The starting design was a 74-residue minibinder of four helices, modelled against glutamate-ammonia-ligase adenylyltransferase from Pseudomonadota. All structures and binding effects described here were computed, and none was measured.

Target sequence: MAHFTLKKPYWLLIFLLGVIALDWYIRSPDSTARHITHVLQDKGSPQLKAYPYQFWVMKVDHGVATLSTPRNTDVPAAKMLAALYPKLDTQNPNDPAFQAAEHQLAAVQGEARAIVLSQPGITEVQWGLDKDWLHAHFIELPEDRPPTN

Starting binder: DEEIDRLLRLARKSEHSIVYYAVAIGIRILREDASDEEAIEIIRFLIKVIPEFYGPELQPLVQALKEILADLED

Folding the sequences together gives this model.
């Protein structure tokens, strides 16, 4: 049996890469969704590329692309923006900084949607909530409570 | 470390739970058993590689790694 001369931490890196590769292989990401996500990253404006939330295509099904979003009816923009910018006064809808942040969010979401909709074979874009991002920012979702529906 | 505990909590709810767990535990091991230089090198490599596999899907993991890296470099 061959003895490896790698230090212990680099053996750990090999294990971590193996876990990453296996998870990626088992979950077989939608190749169309990955391609369109790369187009977003490549063709996005500097504003989209620099935005703290990075949009990605979760799946494509019969021409309908599901584009990620950190907000919906249960997680309004004010709550999401407060998590991104803790110093922001999201309780005052007339605050100029809050209004500017809302306009920026609308602009980057609109750009992302337009790029995805422009892709071959895409007829519709729908929004999918990015639950992992919200959980990482300590935002509770309705499914974290007993169901009411 | 607070960041590692956050990763473990996130892992319990994620579809990629095995990746989050493996990285969180791996970082804990690195901080106990490796030099800071070795840990920095490995964390920088993970920050580069994870987006190549997943794109932005695992951006919370990448962000946590960047924060851990910043702490180690200070």

The binder's second and third helices lay along a hydrophobic target helix, covering Leu12, Leu13, Val19, Ile20 and Trp24. At one end, binder Asp33 and Glu38 formed salt bridges with target Lys8 and Lys7. Helix 1 met the target around His135, the following loop hydrogen-bonded to target Asp23, Arg27 and Asp132, and helix 4 rested against target Gln54, Trp56 and Trp133.

The first mutant carried E57L, in helix 4, and was predicted to bind far less avidly than the starting design, which remained the incumbent. Binder Glu57 had rested against target Trp56. Leucine might seem a natural partner for an indole ring, but the complex could no longer be modelled with confidence, leaving no new contacts to interpret.

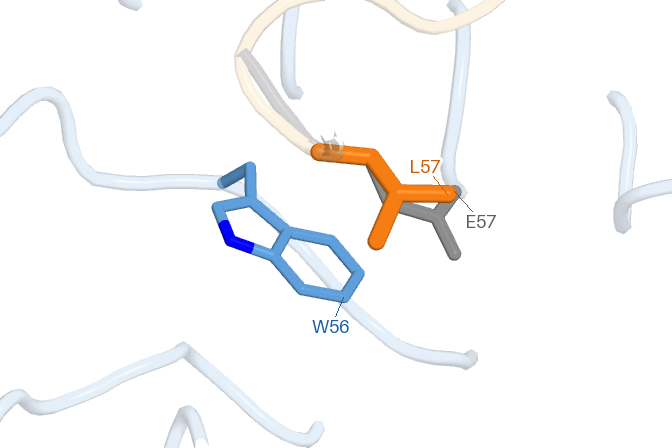
E57L beside target Trp56, with the old side chain in gray, the new one in orange and the target in blue. Throughout, dashed lines are the polar contacts of just the one model drawn; some don't hold up in repeat predictions, and the text doesn't count them.

Modeling suggested that upon L30T, in helix 2, the binder lost much of its affinity. Binder Leu30 had covered target Pro9 and Leu12, whereas the mutant found no reliable placement. A shorter, more polar side chain probably suited this greasy patch poorly.

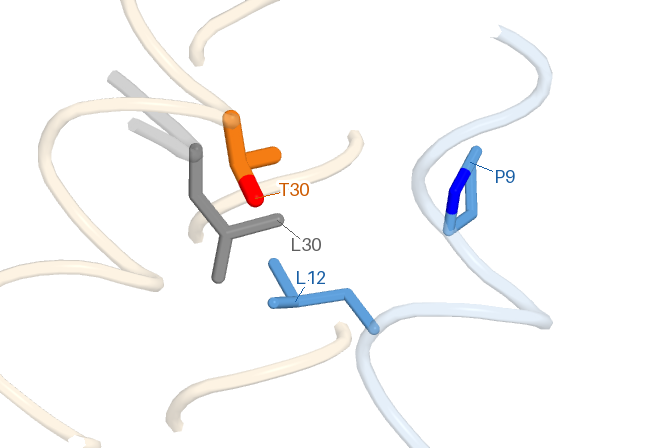
L30T with target Pro9 and Leu12.

When S14Q and Y54F were applied together, contact with the target was expected to weaken sharply. Binder Ser14, in the first loop, had hydrogen-bonded to target Asp132. Binder Tyr54, in helix 3, had lain against target Ile20 and Trp24, hydrogen-bonding to their backbone and to Asp23. Phenylalanine lacks the hydroxyl for such bonds, and glutamine needs more room than serine. Either could have done the damage, and the mutant gave no trustworthy complex to examine.

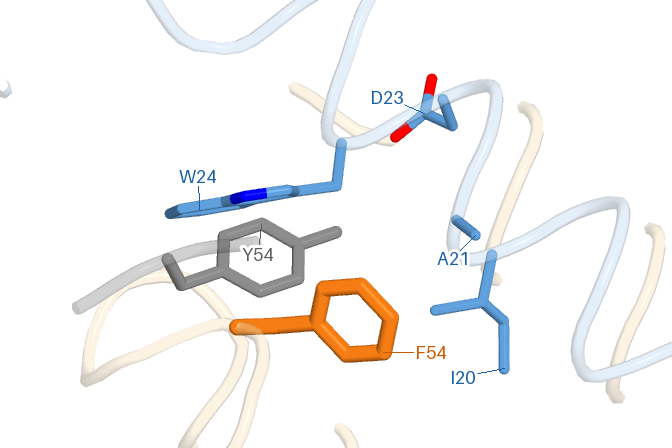
Y54F with target Ile20, Ala21, Asp23 and Trp24.

Edited by E41L, in helix 3, the binder was predicted to bind about as strongly as before. Binder Glu41 had touched and hydrogen-bonded to target Tyr10, while leucine made no lasting contact. Binder Leu46 picked up target Leu16, and some packing by helices 1 and 2 slipped. The hydrogen bond appeared dispensable, but the substitution was not kept.

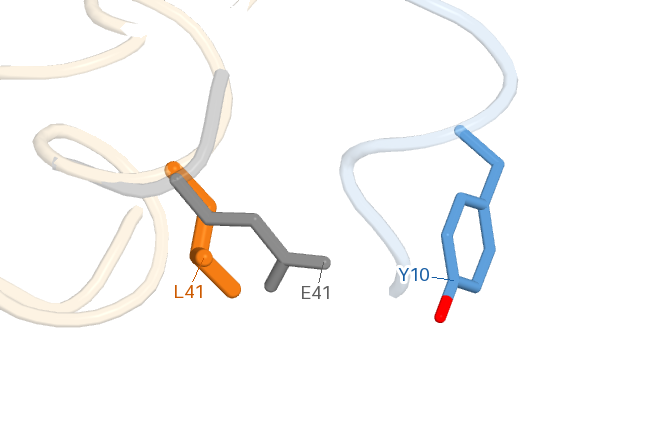
E41L with target Tyr10.

In terms of computed binding, E15D in the first loop was an improvement, and this mutant became the incumbent. Both residues made a backbone hydrogen bond to target Arg27, and the only change elsewhere was that binder Leu10 left target Asp132. The contacts did not explain the gain.

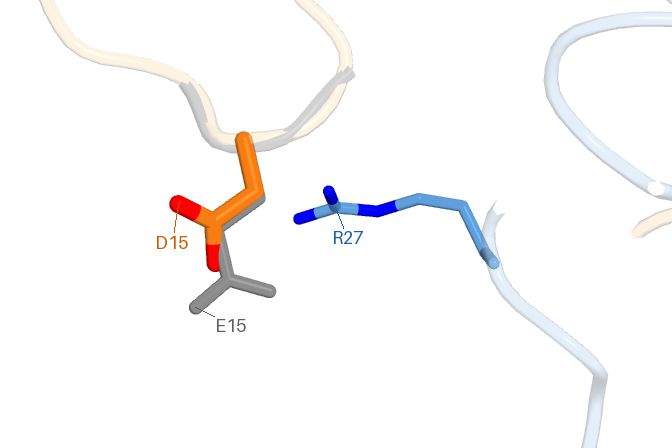
E15D with target Arg27.

The binder with E57F added was expected to bind far less avidly than the incumbent. In place of the glutamate's contact with target Trp56 there was again no dependable binding geometry. As with leucine, simply offering the tryptophan a hydrophobic neighbour seemed insufficient.

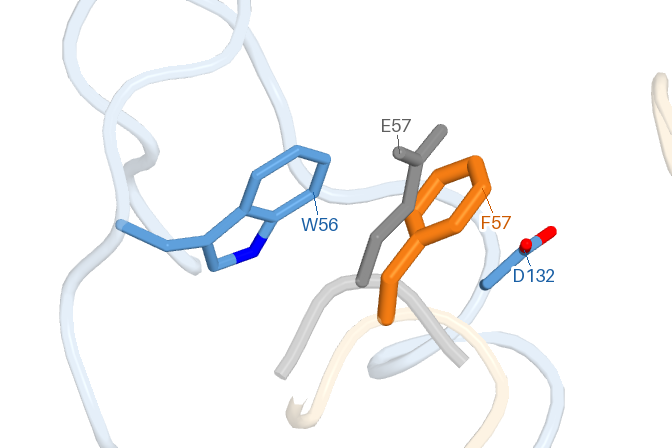
E57F with target Trp56 and Asp132.

Modeling suggested that upon K13Y, at the end of helix 1, the binder gained affinity, and the substitution was carried forward alongside E15D. The incumbent's Lys13 had leaned on target His135, whereas tyrosine spanned both His135 and Asp144. Along the same helix, binder Arg6 reached target Ala136, binder Arg9 hydrogen-bonded to the backbone of target His135, and binder Leu10 traded target His135 for Asp132. The broad ring may have seated the whole helix more snugly.

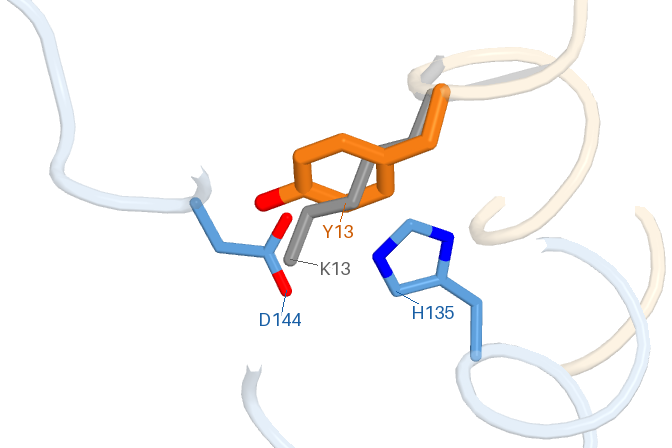
K13Y with target His135 and Asp144.

With P60L in helix 4, the predicted association weakened greatly. Binder Pro60 had fitted against target Trp133 and Ala136, and leucine kept only Trp133. The contacts just acquired by binder Arg6, Arg9 and Leu10 also vanished, and new ones to target Asp23 and Arg34 did not compensate. The compact proline probably allowed helices 1 and 4 to approach this surface together.

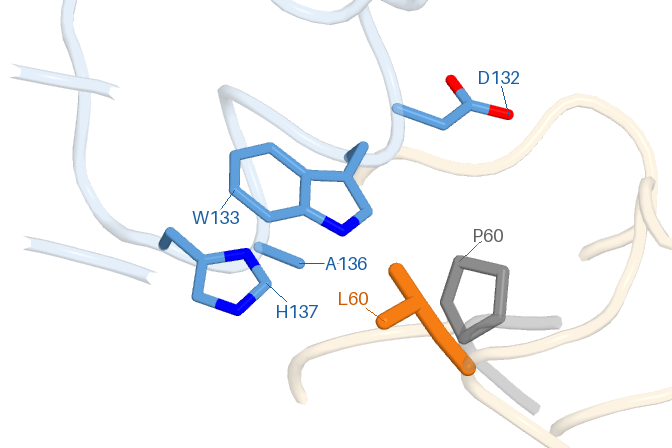
P60L with target Asp132, Trp133, Ala136 and His137.

Edited by L10H and E38D, the binder was predicted to bind less strongly than the incumbent. In helix 1, His10 kept the leucine's contact with target Asp132 but exchanged Ala136 for His135, while binder Arg9 let go of target His135 and Phe138. In helix 3, Asp38 preserved the salt bridge to target Lys7, touched Pro9 and added a hydrogen bond to Tyr10. The losses clustered around helix 1, casting suspicion on the histidine, although neither substitution was tested alone.

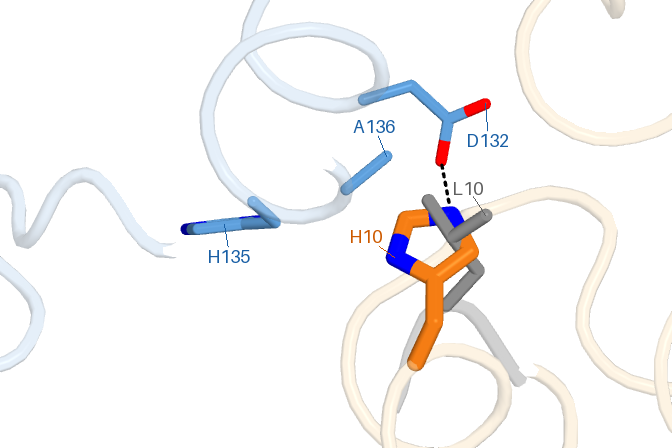
L10H with target Asp132, His135 and Ala136.

For modelled binding, the helix 1 pair R9H and L10V was a step forward, and both joined the incumbent. Binder His9 gave up the arginine's backbone hydrogen bond but lay against target His135 and Phe138. Binder Val10 retained target Asp132 and Ala136 and added His135, while helix 3 lost some packing against target Tyr10. Shorter side chains may have nested better here, but the credit belonged to the pair.

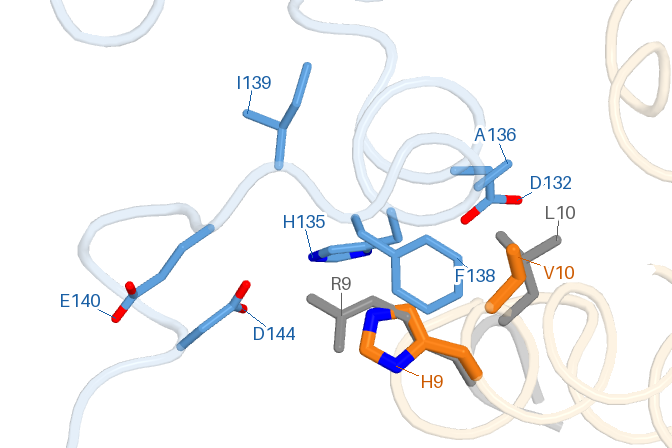
R9H and L10V with the target side chains around Asp132, His135, Ala136 and Phe138.

The binder with E57A and Q59F, both in helix 4, was expected to bind less avidly than the incumbent. Binder Ala57 still touched target Trp56. Binder Gln59, however, had sat among target Tyr53, Gln54 and Trp133, hydrogen-bonded to the Gln54 backbone, and phenylalanine merely grazed Trp133. New contacts from binder Tyr20 and Pro60 to target Asp132 did not make up the difference. Losing the glutamine's amide was a plausible cause, though the alanine could have contributed.

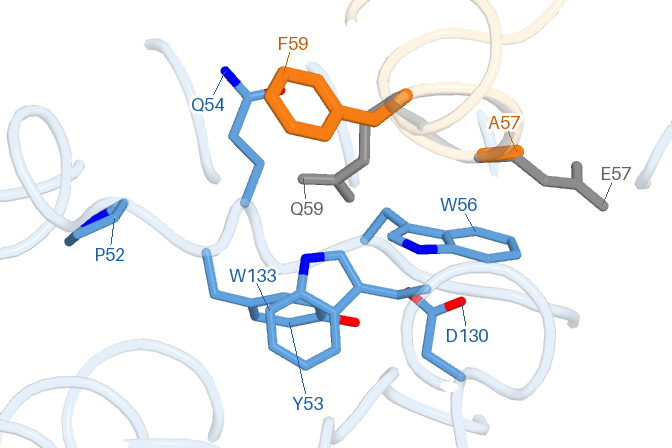
Q59F and E57A with target Pro52, Tyr53, Gln54, Trp56, Asp130 and Trp133.

Modeling suggested a large loss of affinity upon Y13K together with E57L. The restored lysine touched target His135 and formed a salt bridge with Asp144, and the leucine this time rested on target Trp56. Yet binder Gln59 drew away from target Tyr53 and Trp133, and binder Val19 from target Ile20. The result agreed with the earlier single substitutions, which had favored tyrosine at 13 and disfavored leucine at 57.

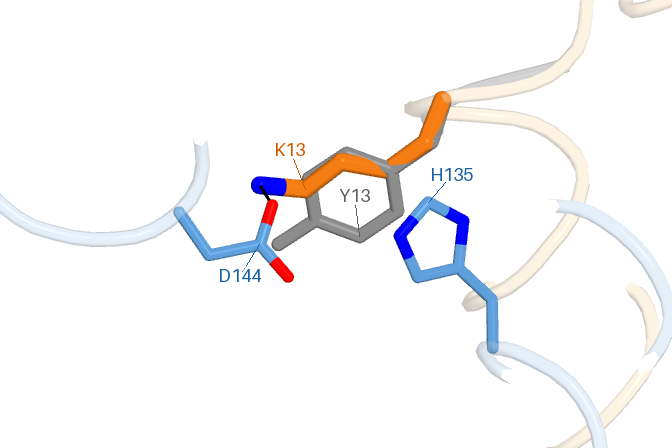
Y13K with target His135 and Asp144.

When the reversion D15E was applied, predicted binding persisted essentially unchanged, and the incumbent kept Asp15. The backbone hydrogen bond to target Arg27 survived, and binder Ile42 regained target Tyr10. Aspartate's earlier advantage may therefore have depended on the neighbouring helix 1 sequence, which had since changed.

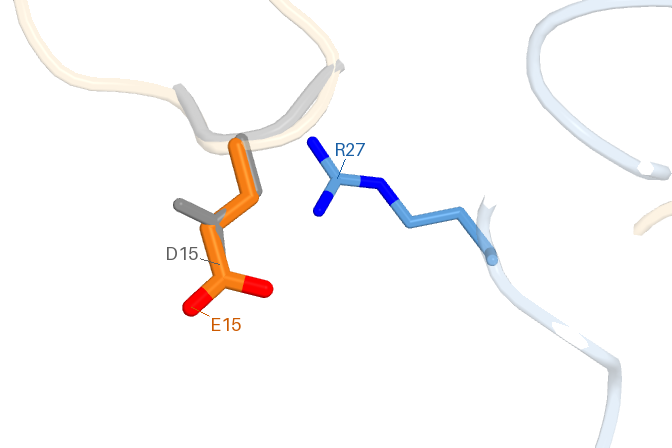
D15E with target Arg27.

Edited by E57M, the binder was computed to bind about as strongly as the incumbent, so Glu57 stayed. Methionine maintained the contact with target Trp56 and also reached Pro29. A negative charge thus seemed unnecessary. Glutamate and methionine share a long, flexible stem, which may have fitted where the earlier branching of leucine and the ring of phenylalanine did not.

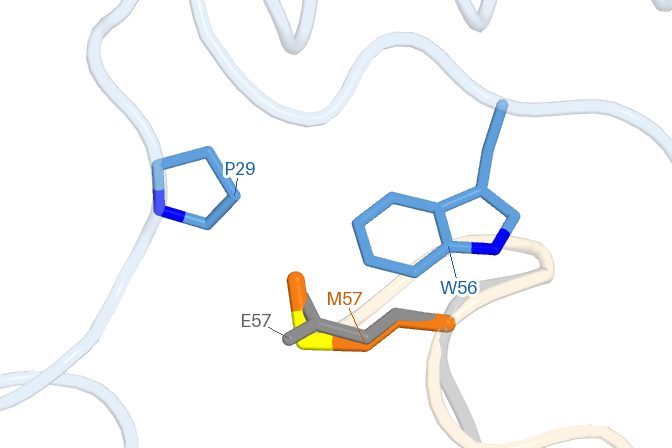
E57M with target Pro29 and Trp56.

In terms of predicted binding, S14N was a long step backward. Like serine, the asparagine hydrogen-bonded to target Asp132, and it also pressed against that residue, while binder Val10 lost target His135. These modest changes hardly accounted for so large a drop. Crowding in the loop was one possibility, consistent with the earlier mutant containing S14Q.

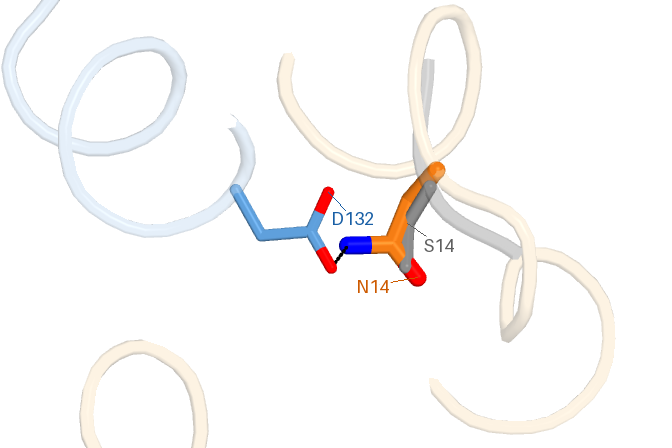
S14N with target Asp132.

The binder with P56N, at the start of helix 4, was expected to bind about as avidly as the incumbent, which was retained. Binder Pro56 had nestled among target Thr37, Gln41, Gln54 and Trp56. Asparagine left Thr37, kept Gln54 and Trp56, and hydrogen-bonded to target Gln41 and the Phe55 backbone. Polar bonds, with a little extra packing elsewhere, apparently offset what the proline had provided.

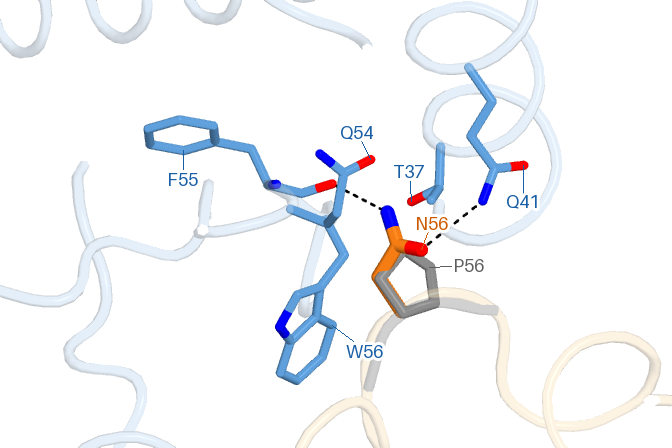
P56N with target Thr37, Gln41, Gln54, Phe55 and Trp56.

The best design overall carried R9H, L10V, K13Y and E15D. It was predicted to bind far better than the starting design, through a confidently modelled interface.

Final binder: DEEIDRLLHVARYSDHSIVYYAVAIGIRILREDASDEEAIEIIRFLIKVIPEFYGPELQPLVQALKEILADLED

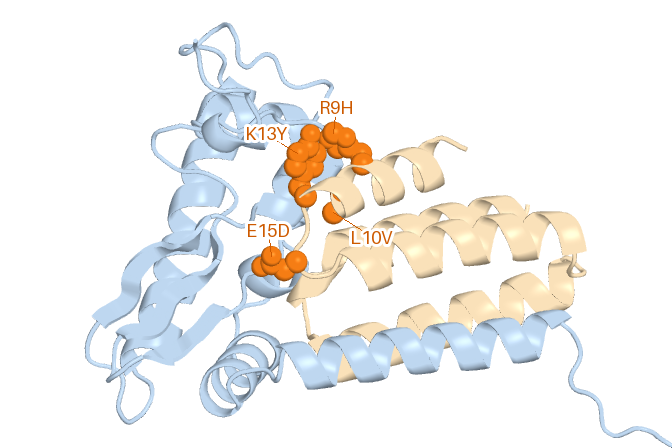
The whole final complex, with the target in pale blue, the binder in pale orange and the side chains that differ from the start as orange spheres.

Taken together, the predictions favored a binder that laid a nonpolar face along the target's hydrophobic helix, using binder Ile18, Val19, Ile29, Leu30, Ile42, Phe45, Ile50 and Phe53. Of these only Leu30 was probed, and threonine was a poor replacement. Binder Tyr54 added hydrogen bonds near target Asp23, and acids at binder positions 33 and 38 faced the target's lysines. The gains came from helix 1 and its loop, mostly opposite target Asp132 to Asp144: tyrosine at binder position 13, histidine at 9 paired with valine at 10, and, less consistently, aspartate at 15.

Elsewhere on the binder, the predictions favored a small hydrogen-bonding serine at 14, a compact proline at 60, a flexible glutamate or methionine at 57, and probably glutamine at 59, while position 41 tolerated leucine and position 56 asparagine. They argued against enlarging residues 14 or 60 and against leucine or phenylalanine at 57. On the weaker evidence of paired substitutions, they also discouraged histidine at 10 and phenylalanine in place of the hydrogen-bonding side chains at 54 and 59.